The target was the tRNA threonylcarbamoyladenosine biosynthesis protein TsaE from Spirochaetia.

Target sequence: MIEKLSDGPVEETNLSLEDVQNRCTALVEYCLANCSRGAVWLMEGDLGAGKTTFVAAAAHALGIEDVVNSPTFNLHNHYTGLRGELNHFDLYRLGSSAMMELEFSEIWESPGEHFALHAIEWWTNLGTIHSALPFFRITLEIVDERRRNLRVQEIRQFEVHA

Starting minibinder sequence: MTEYEKMMELVKEVIELIEDFLKKHPNNKNKKELEEMLEFLKKVKKKPPAGYSIINVKYMRALYKEILEEFEAEQ

The two are predicted to dock like this:
């Protein structure tokens, strides 16, 4: 399924939580193979949809041994793993002019030479996002306590509008 | 200074800002939120969470500044 991203969005329904984790691993492998300097993951879904768990699964696939979570008062975490770096952003509370001065967007706008995954929760709070890296729009929808729908769309443009 | 050292120095500064504000204004309506921020920053001072970056401390300083500006506008 993930292998078909170049043909358009991939959508799968009624996935178990383990299935979602396996799809995350497959997406990391796809990005490692096709996106040499990394990718920007635009995370979408309601609270409790599993966005942070999906990012934690990505960290594991990158060989990151640290626990990935999104506690209160946390905007950005940076991790280094055996296969690449992870920048995890949670922009849930982003919205004030003072917070816009934090200049964190350069992290994904100015990619380095090594693979780095930039996973951004609540990315729509940015309005418009720019990068030379490919974007992946990843939508998690709650079906029930143990089941999710997953949609993944690869976007090969230098900007995405919320 | 290293990025880690810059982060930890900023943690100390924000703790002092919040502590000084709470001493001067012990009945401020945002007391509970400031105490939660202070408690968290003291934990960061002891041992930052894995991957925690200086951006998070700057973010908490911005939260404090918003509370201060609200307070000053109400005076």
């Amino acid at each position: 399924m993930i292998e078909k991203l170049s043909d358009g969005p991939v959508e799968e329904t009624n996935l178990s939580l383990e299935d979602v984790q396996n799809r995350c691993t497959a997406l990391v492998e796809y990005c490692l193979a096709n996106c040499s300097r990394g990718a920007v993951w635009l995370m979408e879904g309601d609270l409790g949809a599993g966005k942070t768990t999906f990012v934690a699964a990505a960290a594991h696939a990158l060989g990151i041994e640290d626990v990935v979570n999104s506690p209160t008062f946390n905007l950005h975490n940076h991790y280094t793993g055996l296969r690449g770096e992870l920048n995890h952003f949670d922009l849930y509370r982003l919205g004030s002019s003072a917070m816009m001065e934090l200049e964190f967007s350069e992290i994904w706008e100015s990619p380095g030479e090594h693979f780095a995954l930039h996973a951004i929760e609540w990315w729509t709070n940015l309005g418009t996002i720019h990068s030379a890296l490919p974007f992946f729009r990843i939508t998690l929808e709650i079906v029930d306590e143990r089941r999710r729908n997953l949609r993944v769309q690869e976007i090969r443009q230098f900007e995405v509008h919320a | 200074m290293t990025e880690y050292e810059k982060m930890m120095e900023l943690v100390k500064e924000v703790i002092e800002l919040i502590e000084d504000f709470l001493k001067k204004h012990p009945n401020n309506k945002n007391k509970k939120e400031l105490e939660e921020m202070l408690e968290f920053l003291k934990k960061v001072k002891k041992k930052p969470p894995a991957g925690y970056s200086i951006i998070n401390v700057k973010y908490m300083r911005a939260l404090y500044k918003e509370i201060l500006e609200e307070f000053e506008a109400e005076q």

Nothing here was measured; every structure and every effect on binding is a prediction.

The first round changed the binder from I to F at position 55, Y to T at position 59 and M to L at position 60. The predicted loss was large, and the starting design remained the reference. All three sat on helix 3, where I55 had met target H76 and F104, Y59 had spanned target F73, L75, R93, M99 and L102, and M60 had leaned on target F73. The variant could not be placed reliably. Losing the broad tyrosine ring was a plausible cause, but the edits could not be separated.

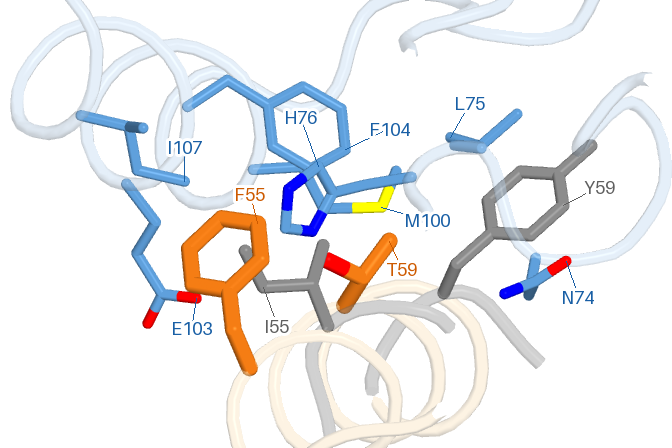
Y to T at position 59 and I to F at position 55, with old side chains gray, new ones orange, and target residues including L75, H76 and F104 blue. Throughout, dashed lines are the polar contacts of just the one model drawn; the text counts only contacts that most of the models share.

Round 2 tried L to K at position 68, which gave a poorer predicted binder. Neither side chain at this helix 3 position kept a contact with the target, so the interface offered no explanation.

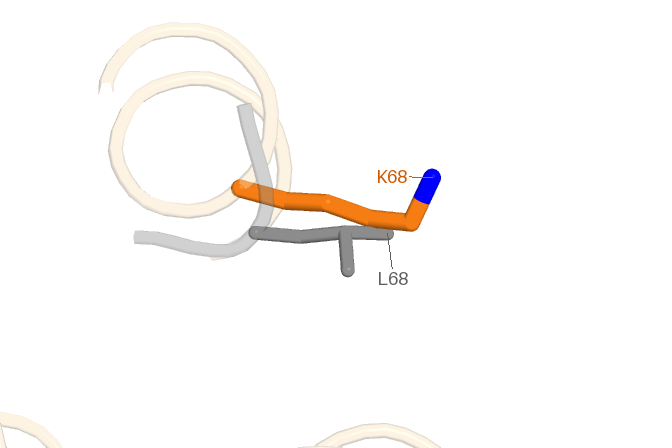
L to K at position 68, with no target residue near enough to draw.

Round 3 combined E to M at position 33, A to I at position 62 and L to K at position 68. The modelled interface improved, and all three edits passed into the new reference. Binder A62 had only grazed target A98 and M99, whereas isoleucine settled against A98, E101 and L102 on the target's helix. Position 33, on helix 2, traded a glancing contact with target R93 for one with F73. The binder also lost its contact with target D66 and hydrogen bonds to target H76 and N77. Fuller nonpolar packing at 62 seemed the likeliest source of the gain, though it was not isolated.

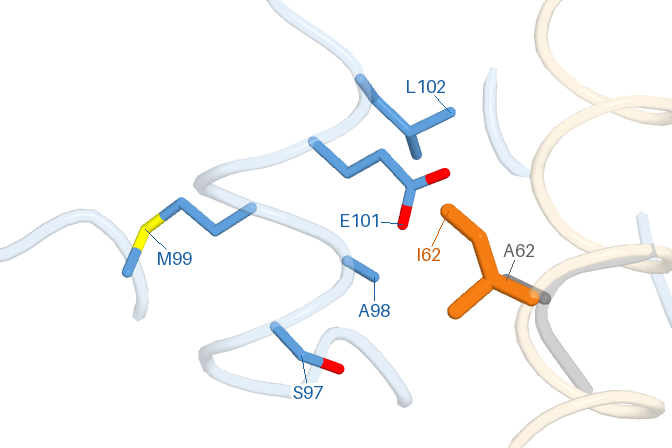
A to I at position 62, beside target S97, A98, M99, E101 and L102.

In round 4, M to I at position 37, S to N at position 53 and K to W at position 58 were predicted to weaken binding sharply. In the reference, binder M37 lay against target F73, S53 hydrogen-bonded to target H76, and K58 rested on target L102. No dependable pose emerged to show which contact had suffered.

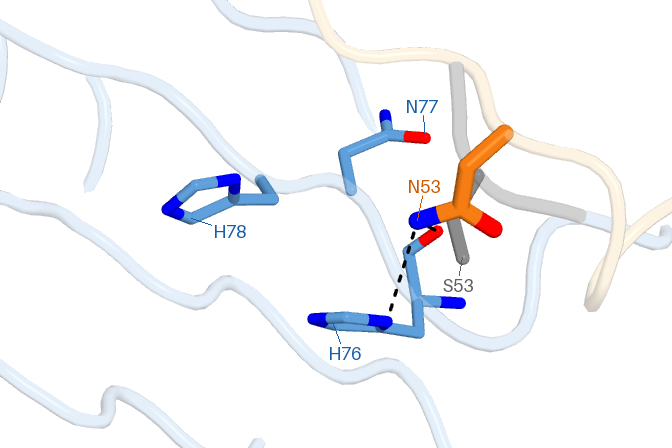
S to N at position 53, with target H76, N77 and H78.

Round 5, P to E at position 49, was inferior by the score. The proline, in the loop before helix 3, had touched target V68, while glutamate found no lasting partner. Binder S53 and I55 also let go of target H76, as F40, N56 and Y59 gained contacts with target N74. Proline restricts the backbone, so it may have held the loop in a shape that kept its neighbours on H76.

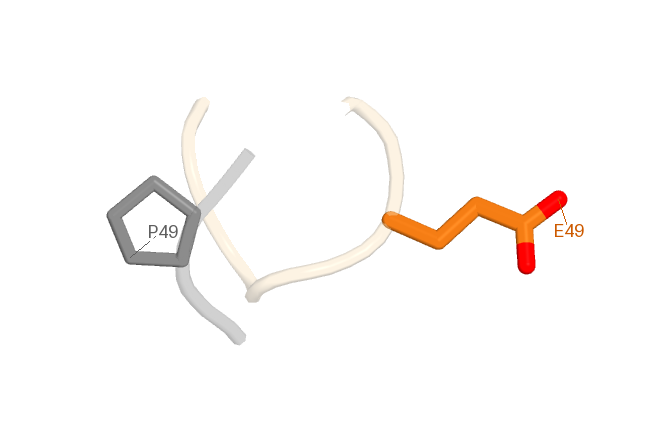
P to E at position 49, with the old binder overlaid on the new pose and no target residue within drawing range.

Round 6 paired Y to M at position 52 with S to G at position 53. Predicted binding was essentially unchanged, and the reference stayed. The binder loop gave up hydrogen bonds to the backbone of target F73 and to target H76, and M52 only brushed target N74 and N77. New contacts may have compensated: binder A50 reached target D66, N56 bonded to target N77, and Y59 met target R93.

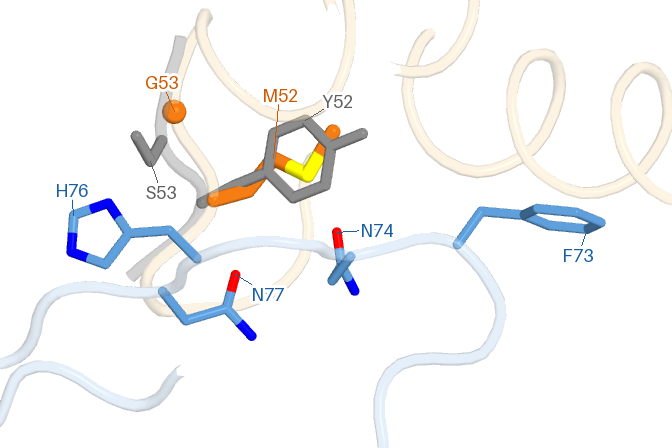
Y to M at position 52 and S to G at position 53, near target F73, N74, H76 and N77.

Round 7 made a single edit, I to K at position 55, and the modelled interface deteriorated badly. Isoleucine had nestled against target L75 and H76; with lysine there was no trustworthy pose. This site probably needed a nonpolar side chain, since burying a charge without a partner is costly.

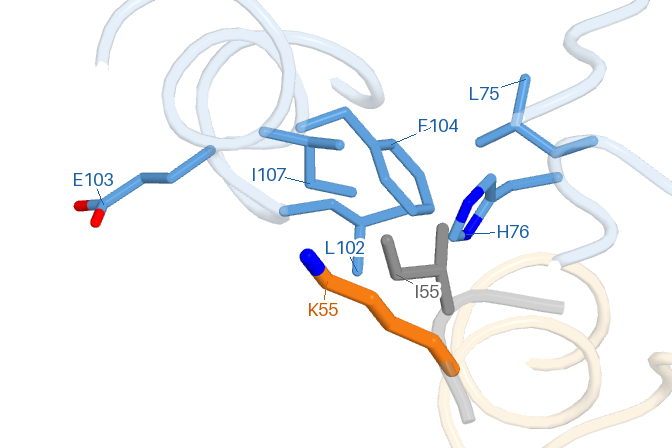
I to K at position 55, among target L75, H76, L102, E103, F104 and I107.

Round 8 took K to W at position 58 alone, and it came out level with the reference, which was retained. Tryptophan lay on target L102 as lysine had, and added contacts elsewhere with target Y79 and S97 brought no clear benefit. This tolerance suggested that the loss in round 4 involved position 37 or 53.

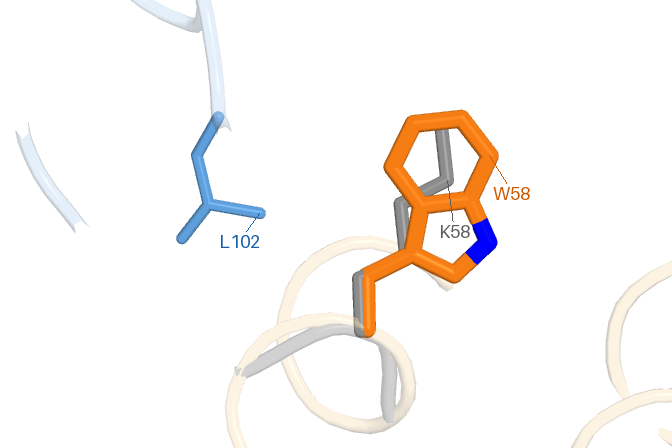
K to W at position 58, next to target L102.

Round 9 brought M to V at position 37 and S to L at position 53. The result was a much poorer predicted binder. The same two residues, facing target F73 and H76 respectively, had been replaced in round 4, and again no reliable complex formed. A short, β-branched residue at 37 might have suited helix 2 or F73 poorly, or position 53, which had accepted glycine, might have lacked room for anything larger than serine.

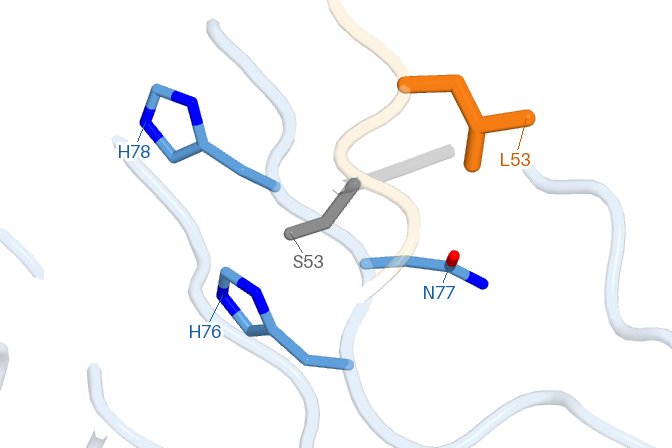
S to L at position 53, with the variant overlaid on the earlier design's pose beside target H76, N77 and H78.

The edits in round 10 were M to I at position 33, G to R at position 51 and I to H at position 55. Together they were far inferior by the score. Binder G51 had made a main-chain hydrogen bond with the backbone of target H78, a close approach that arginine might have hindered. Histidine added polarity where I55 had met target L75 and H76, while M33 had only skimmed target F73. Without a credible pose, the blame could not be assigned.

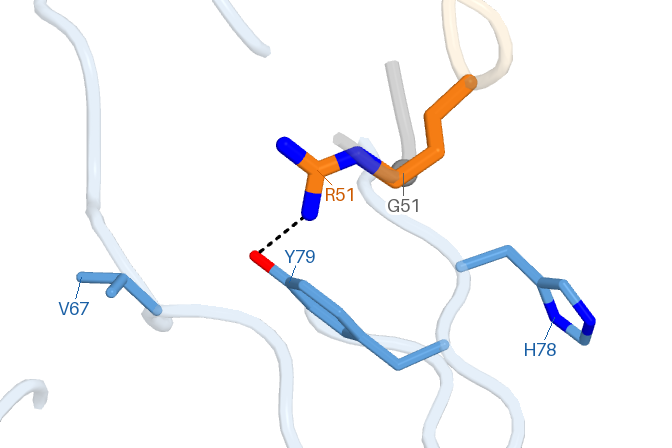
G to R at position 51, with target V67, H78 and Y79.

Round 11 changed M to L at position 37, F to V at position 40 and I to M at position 62. There was no clear predicted gain or loss, so none was carried forward. Binder L37 and V40 still touched target F73, now joined more firmly by M33, and M62 covered target A98, E101 and L102 as isoleucine had. Both patches apparently accepted some reshaping among nonpolar side chains.

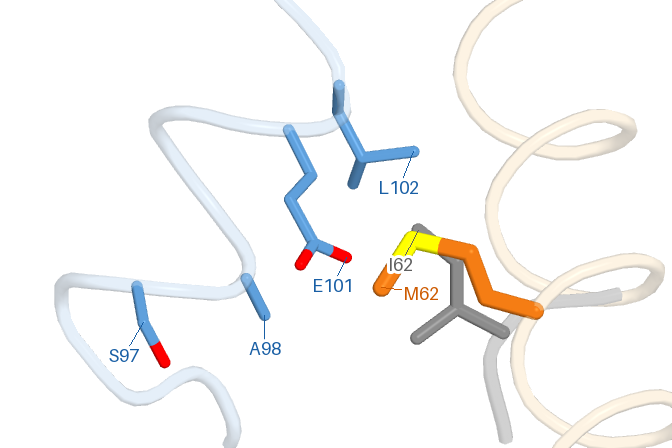
I to M at position 62, facing target S97, A98, E101 and L102.

With I to V at position 62 in round 12, predicted binding again held steady, and the reference stood. The shorter valine kept target A98 and E101, lost L102 and picked up S97. A medium-sized nonpolar residue seemed sufficient there, whatever its exact shape.

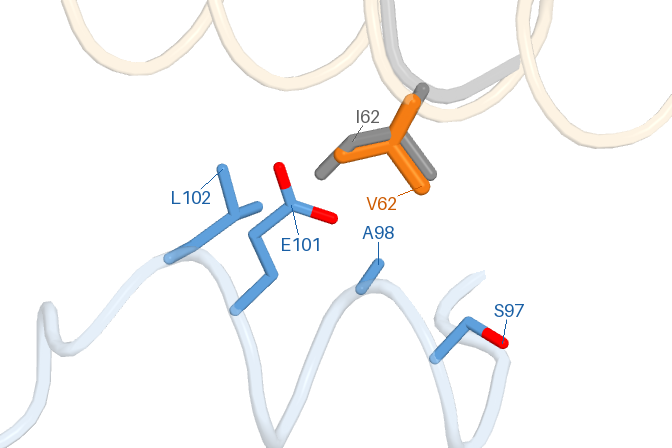
I to V at position 62, alongside target S97, A98, E101 and L102.

Round 13 introduced E to L at position 36, F to L at position 40 and N to A at position 56, and was predicted to weaken binding. Neither new leucine held on to target F73, and binder M37 and L63 lost it too. Alanine still touched target N74 but could not reproduce asparagine's hydrogen bonds to the backbone of target L75 and H76. Either uncovering the ring or losing those bonds could have accounted for the result.

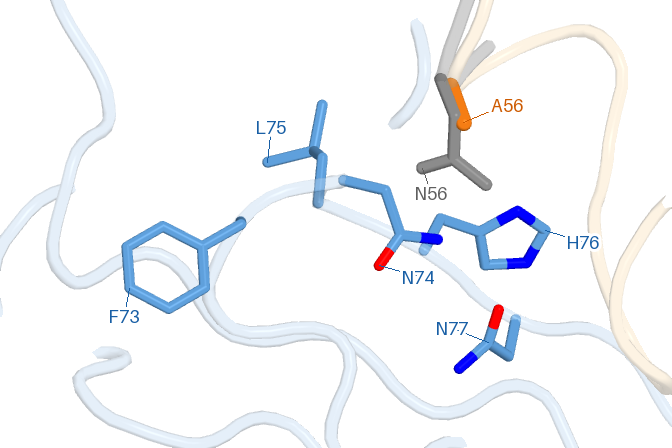
N to A at position 56, with target F73 through N77.

Round 14 joined K to E at position 42 with K to R at position 65. The pair was superior by the score and entered the reference. Binder K65 had already formed a salt bridge with target E101, and arginine kept it, perhaps with better geometry from its broad guanidinium group. Position 42 had no steady target contact before or after, though it could have influenced helix 2 or the overall charge. Binder A50 also regained target D66. Neither edit could be credited alone.

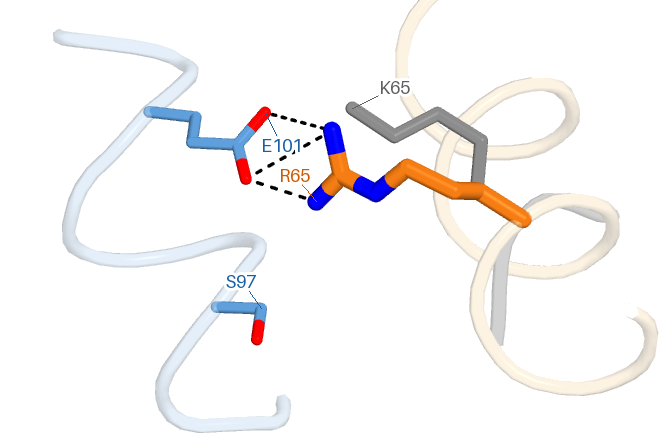
K to R at position 65, near target S97 and E101.

In round 15, N to Q at position 56 and E to Y at position 66 produced a large predicted loss. Binder N56 had bonded to the backbone of target L75 and H76, and E66 to target S97; the variant had no convincing placement. Glutamine's extra methylene may have pushed the amide past its partners, or tyrosine may have been too bulky beside S97.

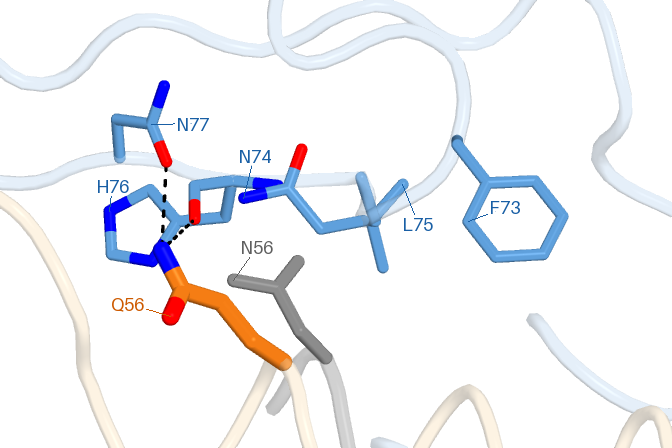
N to Q at position 56, beside target F73 through N77.

Round 16 tested R to Y at position 65 with E to T at position 66, and the modelled interface deteriorated. Neither new residue stayed in touch with the target, so the salt bridge to E101 and the hydrogen bond to S97 both disappeared. A bond from binder Y52 to the backbone of target F73 did not make up for them. Long, charged side chains seemed better able to bridge this gap.

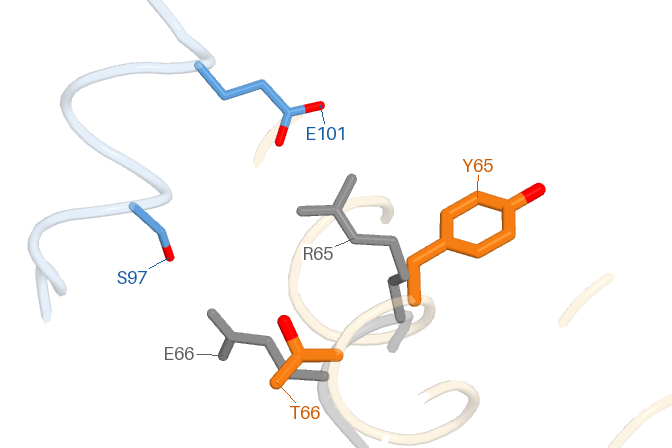
R to Y at position 65 and E to T at position 66, with target S97 and E101.

Round 17 made F to V at position 40 by itself. It was predicted to strengthen binding and became the reference. Phenylalanine had leaned on target F73, whereas valine met target P71. Binder P49 also reached P71, while M33 and Y59 closed on F73. The smaller side chain plausibly let this target loop seat more snugly. The same edit had been part of a neutral set in round 11, where it faced F73, so its value appeared to depend on the surrounding sequence.

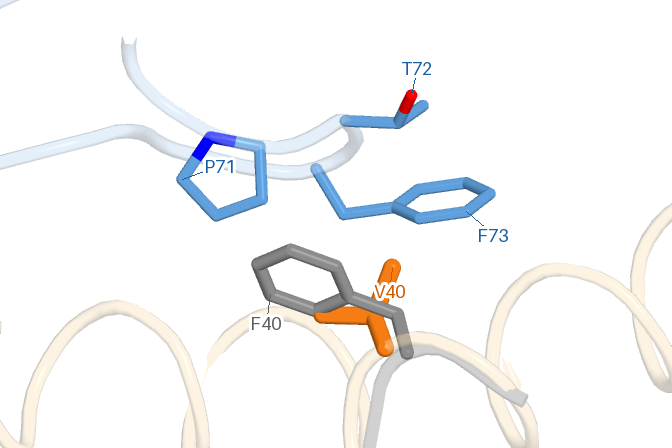
F to V at position 40, next to target P71, T72 and F73.

Round 18 changed M to K at position 37 and L to M at position 63, giving a far poorer predicted binder. Both positions lost target F73, as did binder M33 and E36, and V40 came away from target P71. A charge in the nonpolar lining around F73 was the more obvious suspect, although the edit at 63 could have contributed.

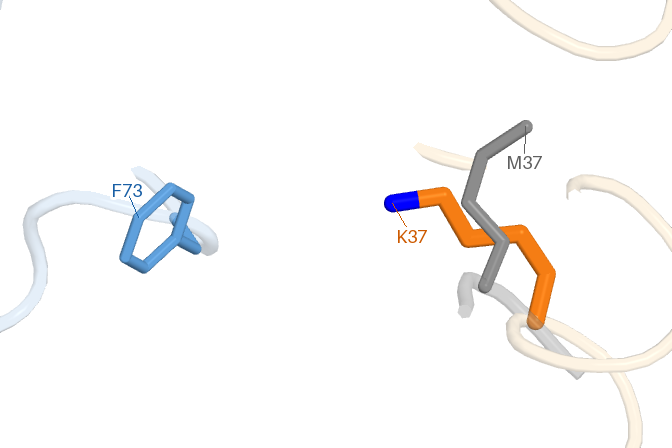
M to K at position 37, with target F73.

The best design overall was that of round 17, a far better predicted binder than the start, with a confidently modelled interface. It carried E to M at position 33, F to V at position 40, K to E at position 42, A to I at position 62, K to R at position 65 and L to K at position 68.

Final sequence: MTEYEKMMELVKEVIELIEDFLKKHPNNKNKKMLEEMLEVLEKVKKKPPAGYSIINVKYMRILYREIKEEFEAEQ

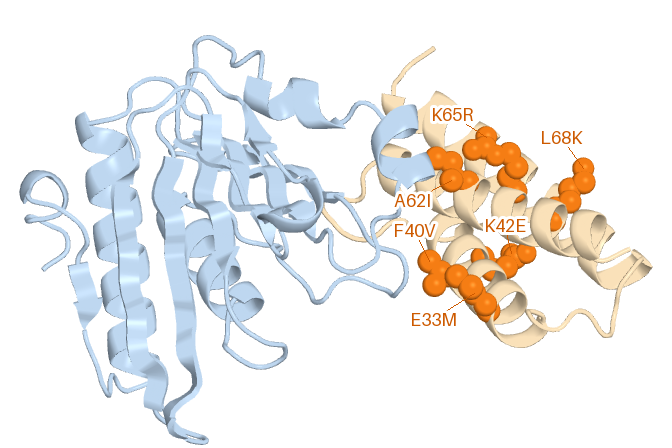
The whole final complex, with the target pale blue, the binder pale orange and side chains that differ from the start as orange spheres.

The predictions favored a binder that enclosed target F73 in a largely nonpolar pocket, built here from M33, E36, M37, Y59, M60 and L63, with a small nonpolar residue at 40 facing target P71. Along target N74 to H78, they favored isoleucine at binder position 55 and backbone hydrogen bonds from N56 and G51, with P49 in the preceding loop. Against the target's helix, they favored a medium-sized nonpolar side chain at 62, a positive one at 65 for target E101, and glutamate at 66 for target S97. Binder positions 52 and 58 appeared more forgiving.

The clearest things to avoid, from single edits, were lysine at 55 and glutamate at 49; lysine at 68 was also a predicted loss alone, despite being carried along. Combined edits argued, less certainly, against charged or β-branched residues at 37, larger ones at 51 and 53, replacing N56 or Y59, and giving up the polar contacts at 65 and 66.